The target is Mediator of RNA polymerase II transcription subunit 11, from Magnoliopsida.

Target sequence: MDSQTQNTSLQRLQNVEKRIVRVLELAGGVMDELSNPSGPRKEFVNNHCGEFMQLIKDIQVSLREEIKSACDYRPFEKCDYSSRIANEICCKKLEYVISQLDGMKQTIDEYHSEV

Starting minibinder sequence: GAEERRQIAEASRRLAAMLQAVIEAVERAMERIEARPPGPDVDEALAIGRSFKKDFRRLELLALELAVLNSPDDDSPESQAELAEIDAGLEALN

Co-folded model of the target and the binder:
Amino acid sequence: MDSQTQNTSLQRLQNVEKRIVRVLELAGGVMDELSNPSGPRKEFVNNHCGEFMQLIKDIQVSLREEIKSACDYRPFEKCDYSSRIANEICCKKLEYVISQLDGMKQTIDEYHSEV
Amino acid sequence: GAEERRQIAEASRRLAAMLQAVIEAVERAMERIEARPPGPDVDEALAIGRSFKKDFRRLELLALELAVLNSPDDDSPESQAELAEIDAGLEALN
């Protein structure tokens, strides 16, 4: 892996996508803990929500910097042209995330029906 | 160049579409939670859901803004109207 290549806008967007997937994994973990029959562990929920909020802030900063860069035109910046493969990975990640959220919904529904 | 900007705009719009789908899934989960009897678990889950929706919506609007700014017709009246709607949406989330 050539990690010394230029850090392009498309590479930074791919990193944002990875952080979004992790944010959704944290959200799924919180919902799973809320389903704990012994009641949710308060410290566990607080720590995960804290990490969630920090990642959201990091993502917002990254997107705002990309927006600023777009307004501040840069004709010499190189771009990584593997975006077609990145789009396919993004679609598969979205399908995975939706499946996890649908799973959380089903777990909540089953809990509600038993009460 | 122009092609790089087009690819960035396309990637940004796909990211926004991902975030919209996630928001809708959170909304469906919240509707089920709202149907349960009130209690601390329901209150906490609803508060978390509201926070998630707000954060995902803000990210969605930022991705859409990035897409418009990288569009070849970013000066057009249609693009300018879209940016104004995005700005209003971001302001409403404050």

All the structures and outcomes here were predicted by computer and judged at the interface; none was measured.

## Variant 1: Leu59

We begin on the binder's second helix, with Leu59 to Arg. This variant was a poorer predicted binder than the starting design. The leucine had rested against the target's Ile59 and Gln60, and with arginine the binder could not be placed reliably. A charged group probably suited that partly hydrophobic patch badly. The starting design remained the incumbent, our best so far.

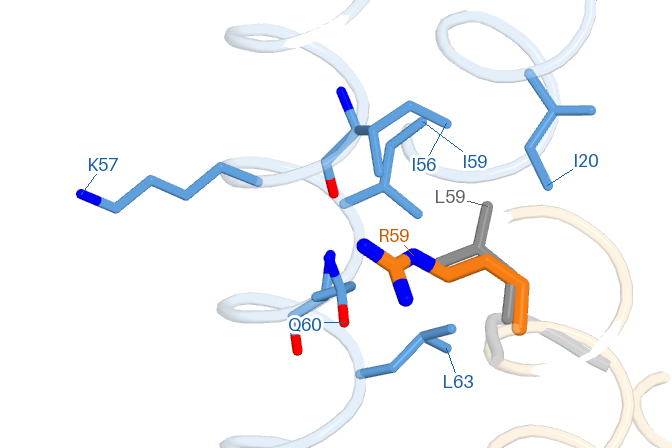
Leu59 to Arg on the earlier pose, with the old side chain gray, the new one orange, and target residues, including Ile59 and Gln60, blue. These views use one predicted model apiece and draw its polar contacts as dashes; the text follows the consensus of the predictions, so the two can differ.

## Variant 2: Asn70

Farther along that helix, Asn70 to Thr left the prediction essentially unchanged. The binder shifted, but either side chain only grazed the target's Ala70, so there was probably little to gain or lose. The incumbent stayed.

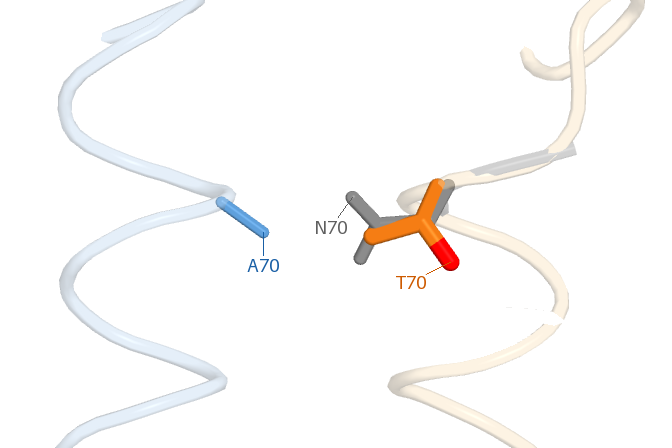
Asn70 to Thr on the new pose, with the target's Ala70.

## Variant 3: Ala45 and Ile48

Next came two swaps in the second helix, Ala45 to Gly and Ile48 to Arg. Together they came out far ahead in the prediction, and both were carried forward.

Ile48 had leaned on the target's Val30 and Leu34, whereas arginine lay against Leu34, Val45 and Cys49, plausibly using the hydrocarbon stretch of its long side chain. Position 45 went from brushing the target's Leu34 to brushing Met31 as well, and the binder's Asp41 gained contact with the target's Pro40. We cannot credit either swap alone.

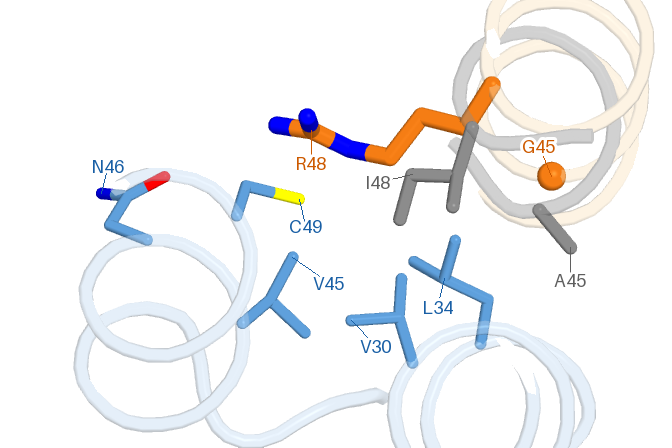
Ala45 to Gly and Ile48 to Arg, with the target's Val30, Leu34, Val45 and Cys49.

## Variant 4: Gln7

In the first helix, Gln7 to His was expected to reduce affinity sharply, and it was dropped. Glutamine had rested on the target's Leu10, while histidine left no dependable model of the complex. Perhaps a rigid ring could not fit where a flexible chain had.

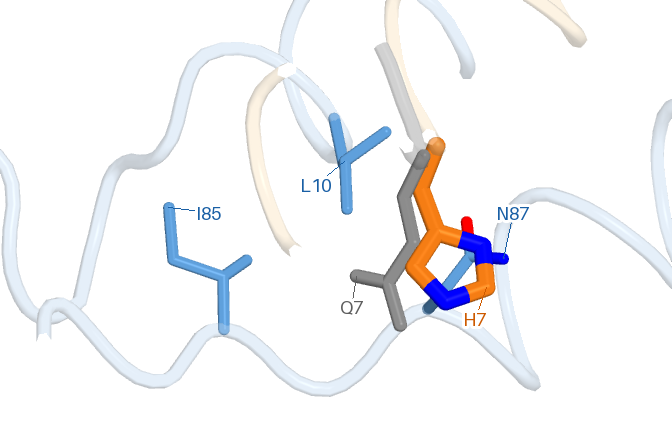
Gln7 to His on the earlier pose, with the target's Leu10, Ile85 and Asn87.

## Variant 5: Glu31 and Asp55

This variant paired Glu31 to Gln in the first helix with Asp55 to Leu in the second, and it came out behind the incumbent in the prediction. Position 31 had no consistent partner either way. Position 55 kept the target's Phe52 but traded Ile56 for Met53, and the binder's Leu62 lost the target's Arg64. Leucine looks natural beside such hydrophobic neighbours, yet here it seems to have rearranged the packing without improving it.

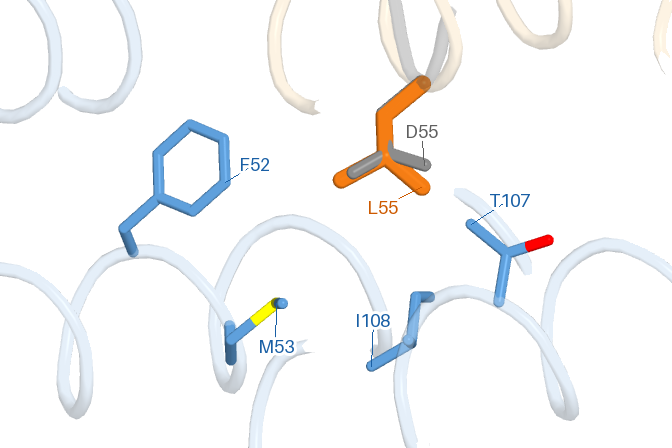
Asp55 to Leu, with target residues including Phe52 and Met53.

## Variant 6: Arg36

In the loop after the first helix, Arg36 to Leu gave a better predicted binder, which became the incumbent. Arginine had lain against the target's Ser35 and hydrogen-bonded to its backbone. Leucine kept the contact without the bond, which may have been worth little, since water competes for exposed hydrogen bonds. Elsewhere, a close approach of like charges, the binder's Arg5 and the target's Arg74, disappeared, and that may have helped.

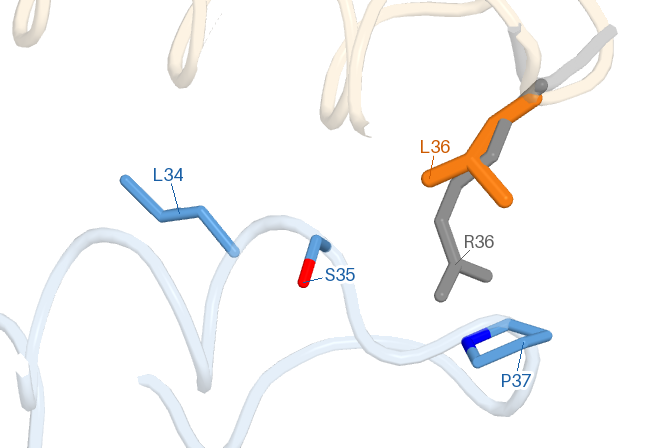
Arg36 to Leu, with the target's Leu34, Ser35 and Pro37.

## Variant 7: Asp41 and Phe52

Back in the second helix, Asp41 to Glu came with Phe52 to Tyr. The pair fell far behind in the prediction and was discarded. Asp41 had touched the target's Pro40, and the binder's Phe52 had nestled among the target's Ala27, Val30, Met31 and its own Phe52. The variant had no trustworthy placement. A hydroxyl in that nonpolar patch is a reasonable suspect, though the longer acid could also have mattered.

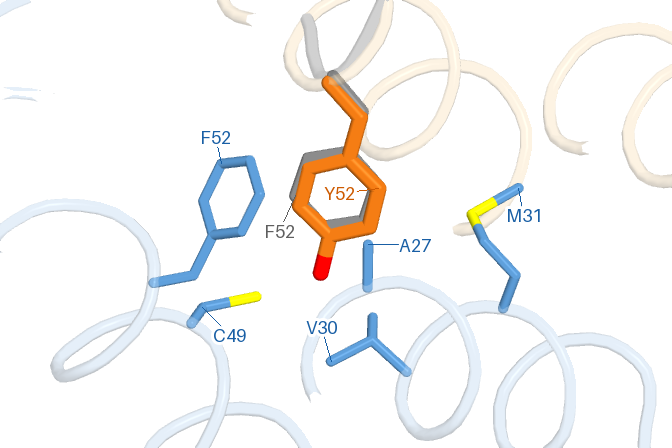
Phe52 to Tyr on the earlier pose, with the target's Ala27, Val30, Met31 and Phe52.

## Variant 8: Phe52 and Asp75

Phe52 to Tyr was also combined with a loop swap, Asp75 to Leu. This was a much poorer predicted binder than the incumbent. The binder moved, and the tyrosine left the phenylalanine's patch for the target's Val97. Leu75 only skimmed the target's Arg74, where aspartate had had no regular partner.

The binder's Met18 gained the target's Ile20, while its Asp55 lost the target's Phe52. Tyrosine was never tested alone, but both pairings suggest that its hydroxyl was costly to bury.

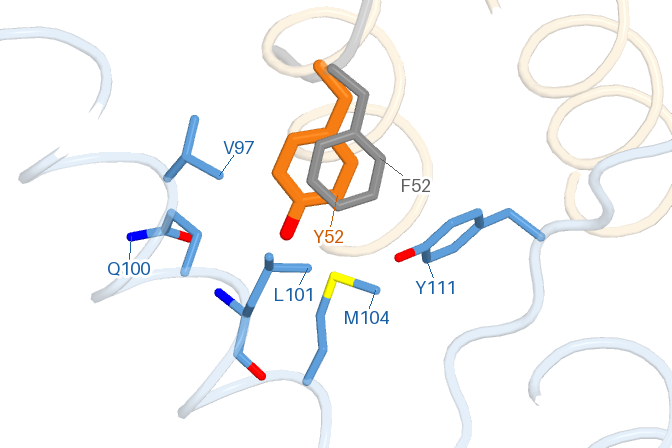
Phe52 to Tyr on the new pose, with the target's Val97, Gln100 and Leu101.

## Variant 9: Gln7 and Leu59

Gln7 to Asp in the first helix, together with Leu59 to Tyr in the second, was expected to reduce affinity greatly, so the incumbent stood. Gln7 had met the target's Leu10, and Leu59 its Ile59 and Gln60. The new complex was too uncertain to read. Either a charge beside a leucine or a bulky ring in a leucine's space could have been responsible.

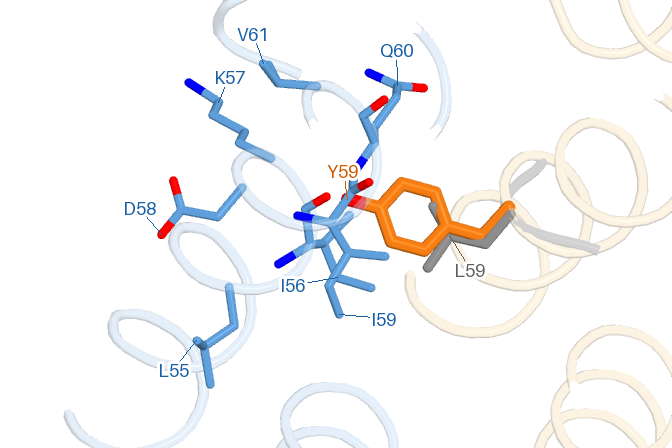
Leu59 to Tyr on the earlier pose, with the target's Ile56, Ile59 and Gln60.

## Variant 10: Arg5 and Ser12

With Arg5 to Tyr and Ser12 to Gln, both in the first helix, the design came out far behind in the prediction and was set aside. Arg5 had made no lasting contact, and Ser12 had just brushed the target's Leu13. No reliable arrangement emerged afterwards, and those sparse contacts do not explain so large a drop.

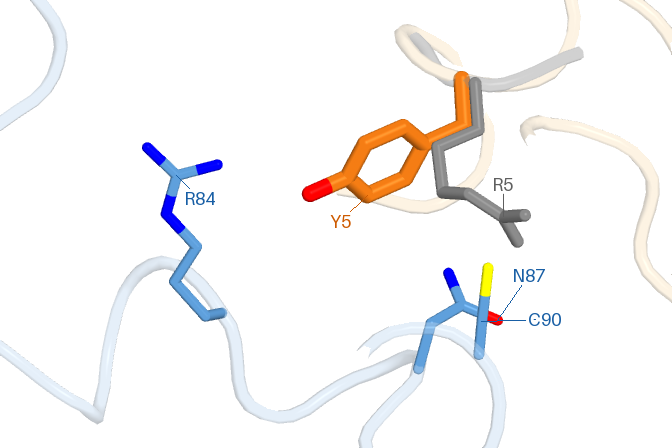
Arg5 to Tyr on the earlier pose, with the target's Arg84, Asn87 and Cys90.

## Variant 11: Phe56

In the middle of the second helix, Phe56 to Leu was expected to enhance affinity, and it was carried forward. The ring had reached the target's Val23, Ala27, Phe52 and Ile56, while leucine retained only Phe52.

But the binder also shifted. Its Met18 gained the target's Ile20 and its Leu59 gained the target's Ile56, although its Asp55 lost the target's Phe52. The smaller side chain may have let the helices settle more comfortably, so one residue's contacts can be a poor guide to the whole interface.

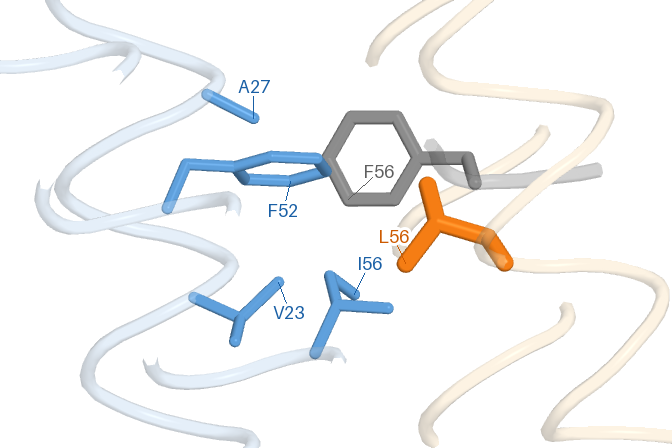
Phe56 to Leu, with the target's Val23, Ala27, Phe52 and Ile56.

## Variant 12: Asp74

Asp74 to Pro, in the loop after the second helix, came out level in the prediction and was not kept. Salt bridges to the target's Arg74 and Lys78 gave way to simple packing against Arg74. The binder moved, and its Leu69 picked up the target's Ile67, possibly offsetting the lost charge pairing.

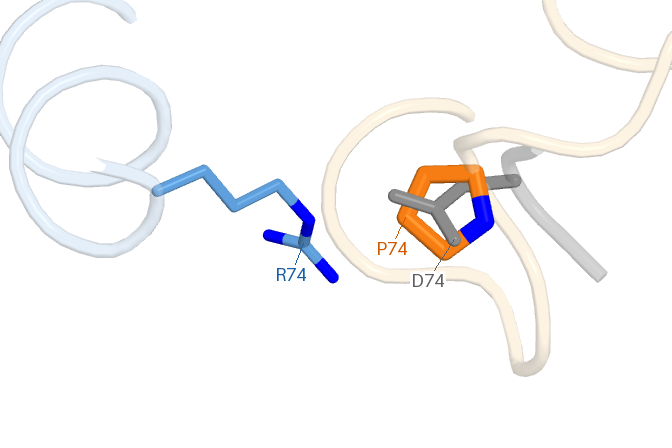
Asp74 to Pro, with the target's Arg74.

## Variant 13: Phe52 and Leu62

Two second-helix swaps, Phe52 to Arg and Leu62 to Ala, made a far poorer predicted binder than the incumbent. The phenylalanine had sat among the target's Ala27, Val30, Met31, Cys49 and Phe52, and the leucine against its Leu63, Arg64 and Ile67. The variant could not be positioned with confidence. Putting charge into one patch and stripping packing from another could each have done harm.

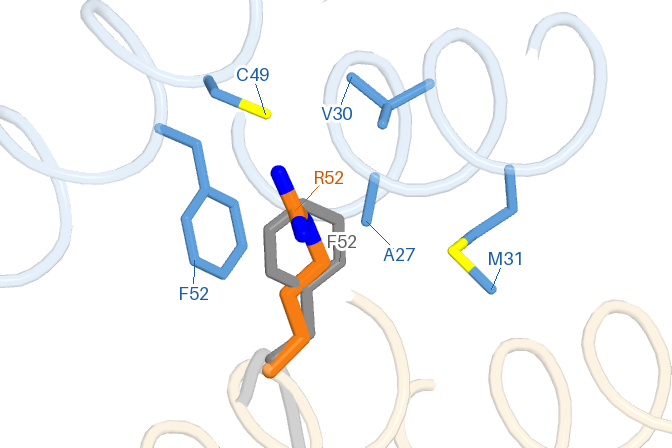
Phe52 to Arg on the earlier pose, with the target's Ala27, Val30, Met31, Cys49 and Phe52.

## Variant 14: Val22 and Leu66

Val22 to Tyr in the first helix arrived with Leu66 to Lys in the second. The combination was expected to reduce affinity substantially, and neither swap was retained. Val22 had touched the target's Leu24, and Leu66 its Leu13, Glu66 and Ile67. The new placement was uncertain. Despite the nearby glutamate, lysine may have suited its hydrophobic neighbours poorly, or tyrosine may have been too large.

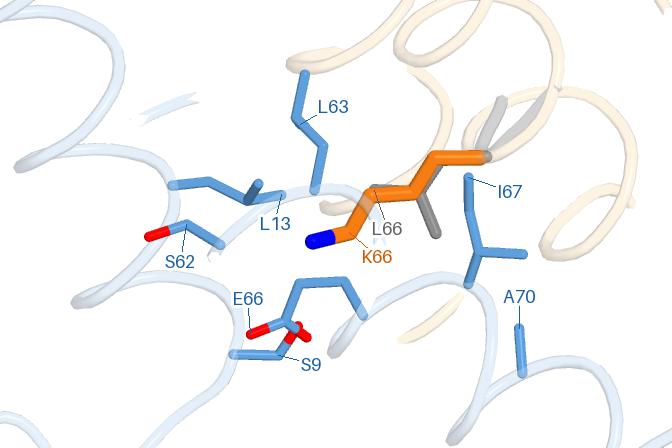
Leu66 to Lys on the earlier pose, with the target's Leu13, Glu66 and Ile67.

## Variant 15: Arg5

Reversing a charge early in the first helix, Arg5 to Glu, made no appreciable difference to predicted binding. Neither side chain engaged the target consistently, which probably explains the indifference. The incumbent held.

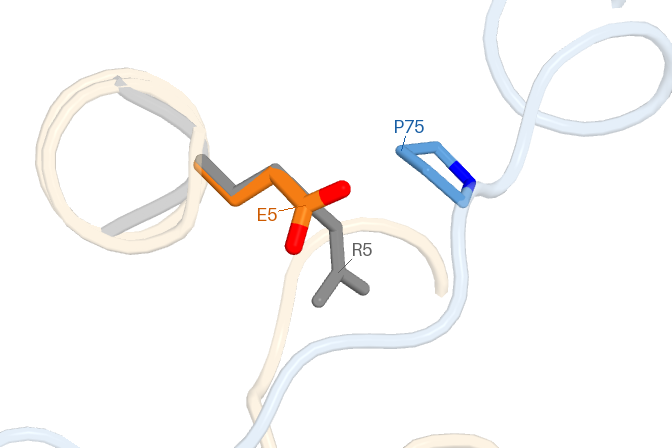
Arg5 to Glu, with the target's Pro75.

## Variant 16: Met18

Midway along the first helix, Met18 to Trp came out behind in the prediction and was dropped. Methionine had lain against the target's Glu17 and Ile20, but tryptophan only grazed Ile20 and Val21. The binder's Leu56 also lost the target's Phe52. The large, rigid ring may have propped apart surfaces that a flexible side chain could fit between.

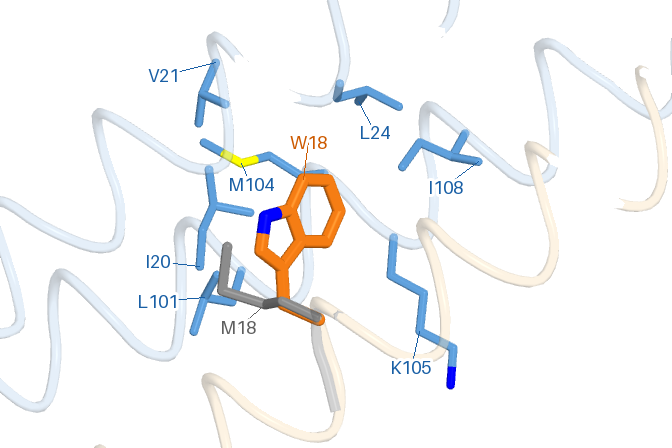
Met18 to Trp, with target residues including Ile20, Val21 and Leu24.

## Variant 17: Arg32 and Gly45

Combining Arg32 to Tyr in the first helix with Gly45 to Leu in the second produced a poorer predicted binder, leaving the incumbent in place. Position 32 exchanged a salt bridge with the target's Asp32 for packing against Leu34. The light touch at position 45 moved from the target's Met31 and Leu34 to Val45.

As the binder shifted, its Val22 and Arg28 gained the target's Val23 and Met31, respectively. However, its Ile33 and Leu36 lost the target's Ser35, and its Arg48 lost the target's Leu34. The losses apparently outweighed the gains, whichever swap caused them.

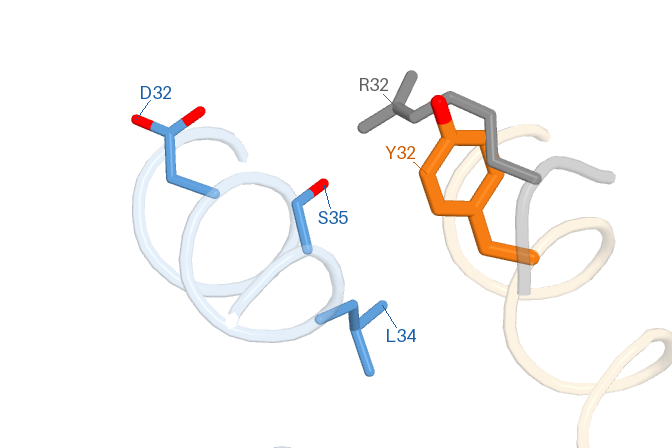
Arg32 to Tyr, with the target's Asp32, Leu34 and Ser35.

## Variant 18: Val22 and Arg48

Val22 to Gly in the first helix was joined by Arg48 to Ile in the second. The pair came out ahead in the prediction and became the incumbent. Glycine kept only a faint touch on the target's Leu24, where valine had packed. Isoleucine, the starting residue at 48, held the target's Leu34 and Cys49 but gave up Val45.

The binder's Asp55, Leu56 and Leu69 gained the target's Phe52, Leu24 and Ile67, respectively, while its Leu15 lost the target's Val16. Removing valine may have made room for Leu56, though the swaps were not separated. Notice that Arg48 had entered in a favorable pair and still proved dispensable.

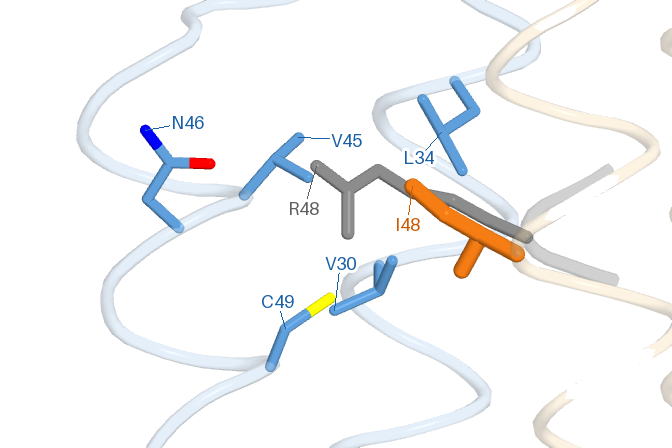
Arg48 to Ile, with the target's Val30, Leu34, Val45 and Cys49.

## Variant 19: Gly45 and Ala84

Gly45 to Gln in the second helix, with Ala84 to Lys in the third, left expected affinity about the same, and neither was kept. Glutamine rested on the target's Leu34, which glycine had only brushed, and position 84 had no steady partner in either form. The binder's Leu36 and Asp41 lost the target's Ser35 and Pro40, respectively, perhaps cancelling that gain.

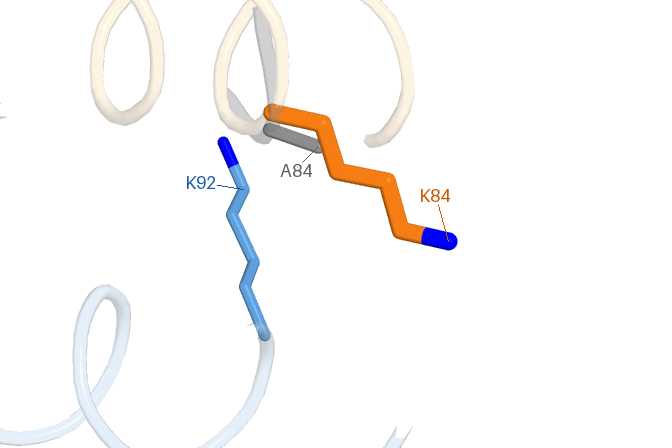
Ala84 to Lys, with the target's Lys92.

## What this target wants from a binder

The best design overall was variant 18, a far better predicted binder than the start. It carried Val22 to Gly, Arg36 to Leu, Ala45 to Gly and Phe56 to Leu.

Final sequence: GAEERRQIAEASRRLAAMLQAGIEAVERAMERIEALPPGPDVDEGLAIGRSFKKDLRRLELLALELAVLNSPDDDSPESQAELAEIDAGLEALN

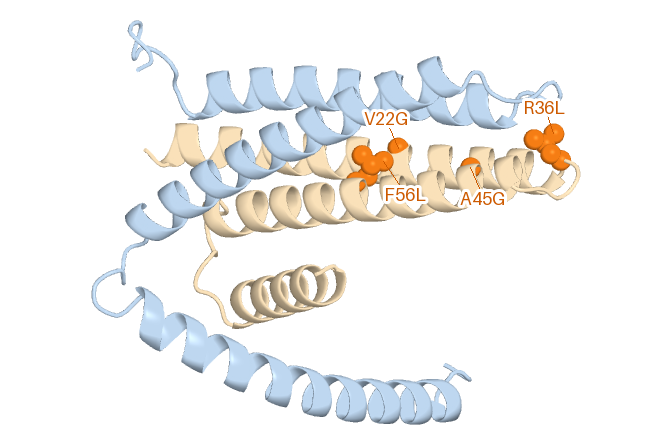
The whole final complex, with the target pale blue, the binder pale orange, and side chains that differ from the start as orange spheres.

The predictions favored a largely hydrophobic stripe along the binder's second helix. Phe52 sat in the target's patch around Ala27, Val30 and Met31, flanked by Ile48 and by Leu56, which did better than phenylalanine. Leucines 59, 62, 66 and 69 continued the stripe along the target's helix from Ile56 to Cys71.

On the first helix, the predictions preferred flexible Gln7 and Met18, against the target's Leu10 and Ile20, to the rings tried there. The binder's Arg14 and Arg32 formed salt bridges with the target's Glu17 and Asp32, and leucine was favored over arginine at loop position 36. Glycine was accommodated at 22 and 45, although each arrived alongside another swap, and a variant with glutamine at 45 did about as well.

What the predictions disfavored was charge or extra bulk in the packed core, most directly arginine at 59 and tryptophan at 18, along with histidine at 7. With less certainty, because they came in pairs, the swaps to avoid also included tyrosine or arginine at 52, lysine at 66, and tyrosine at 22, 32 or 59.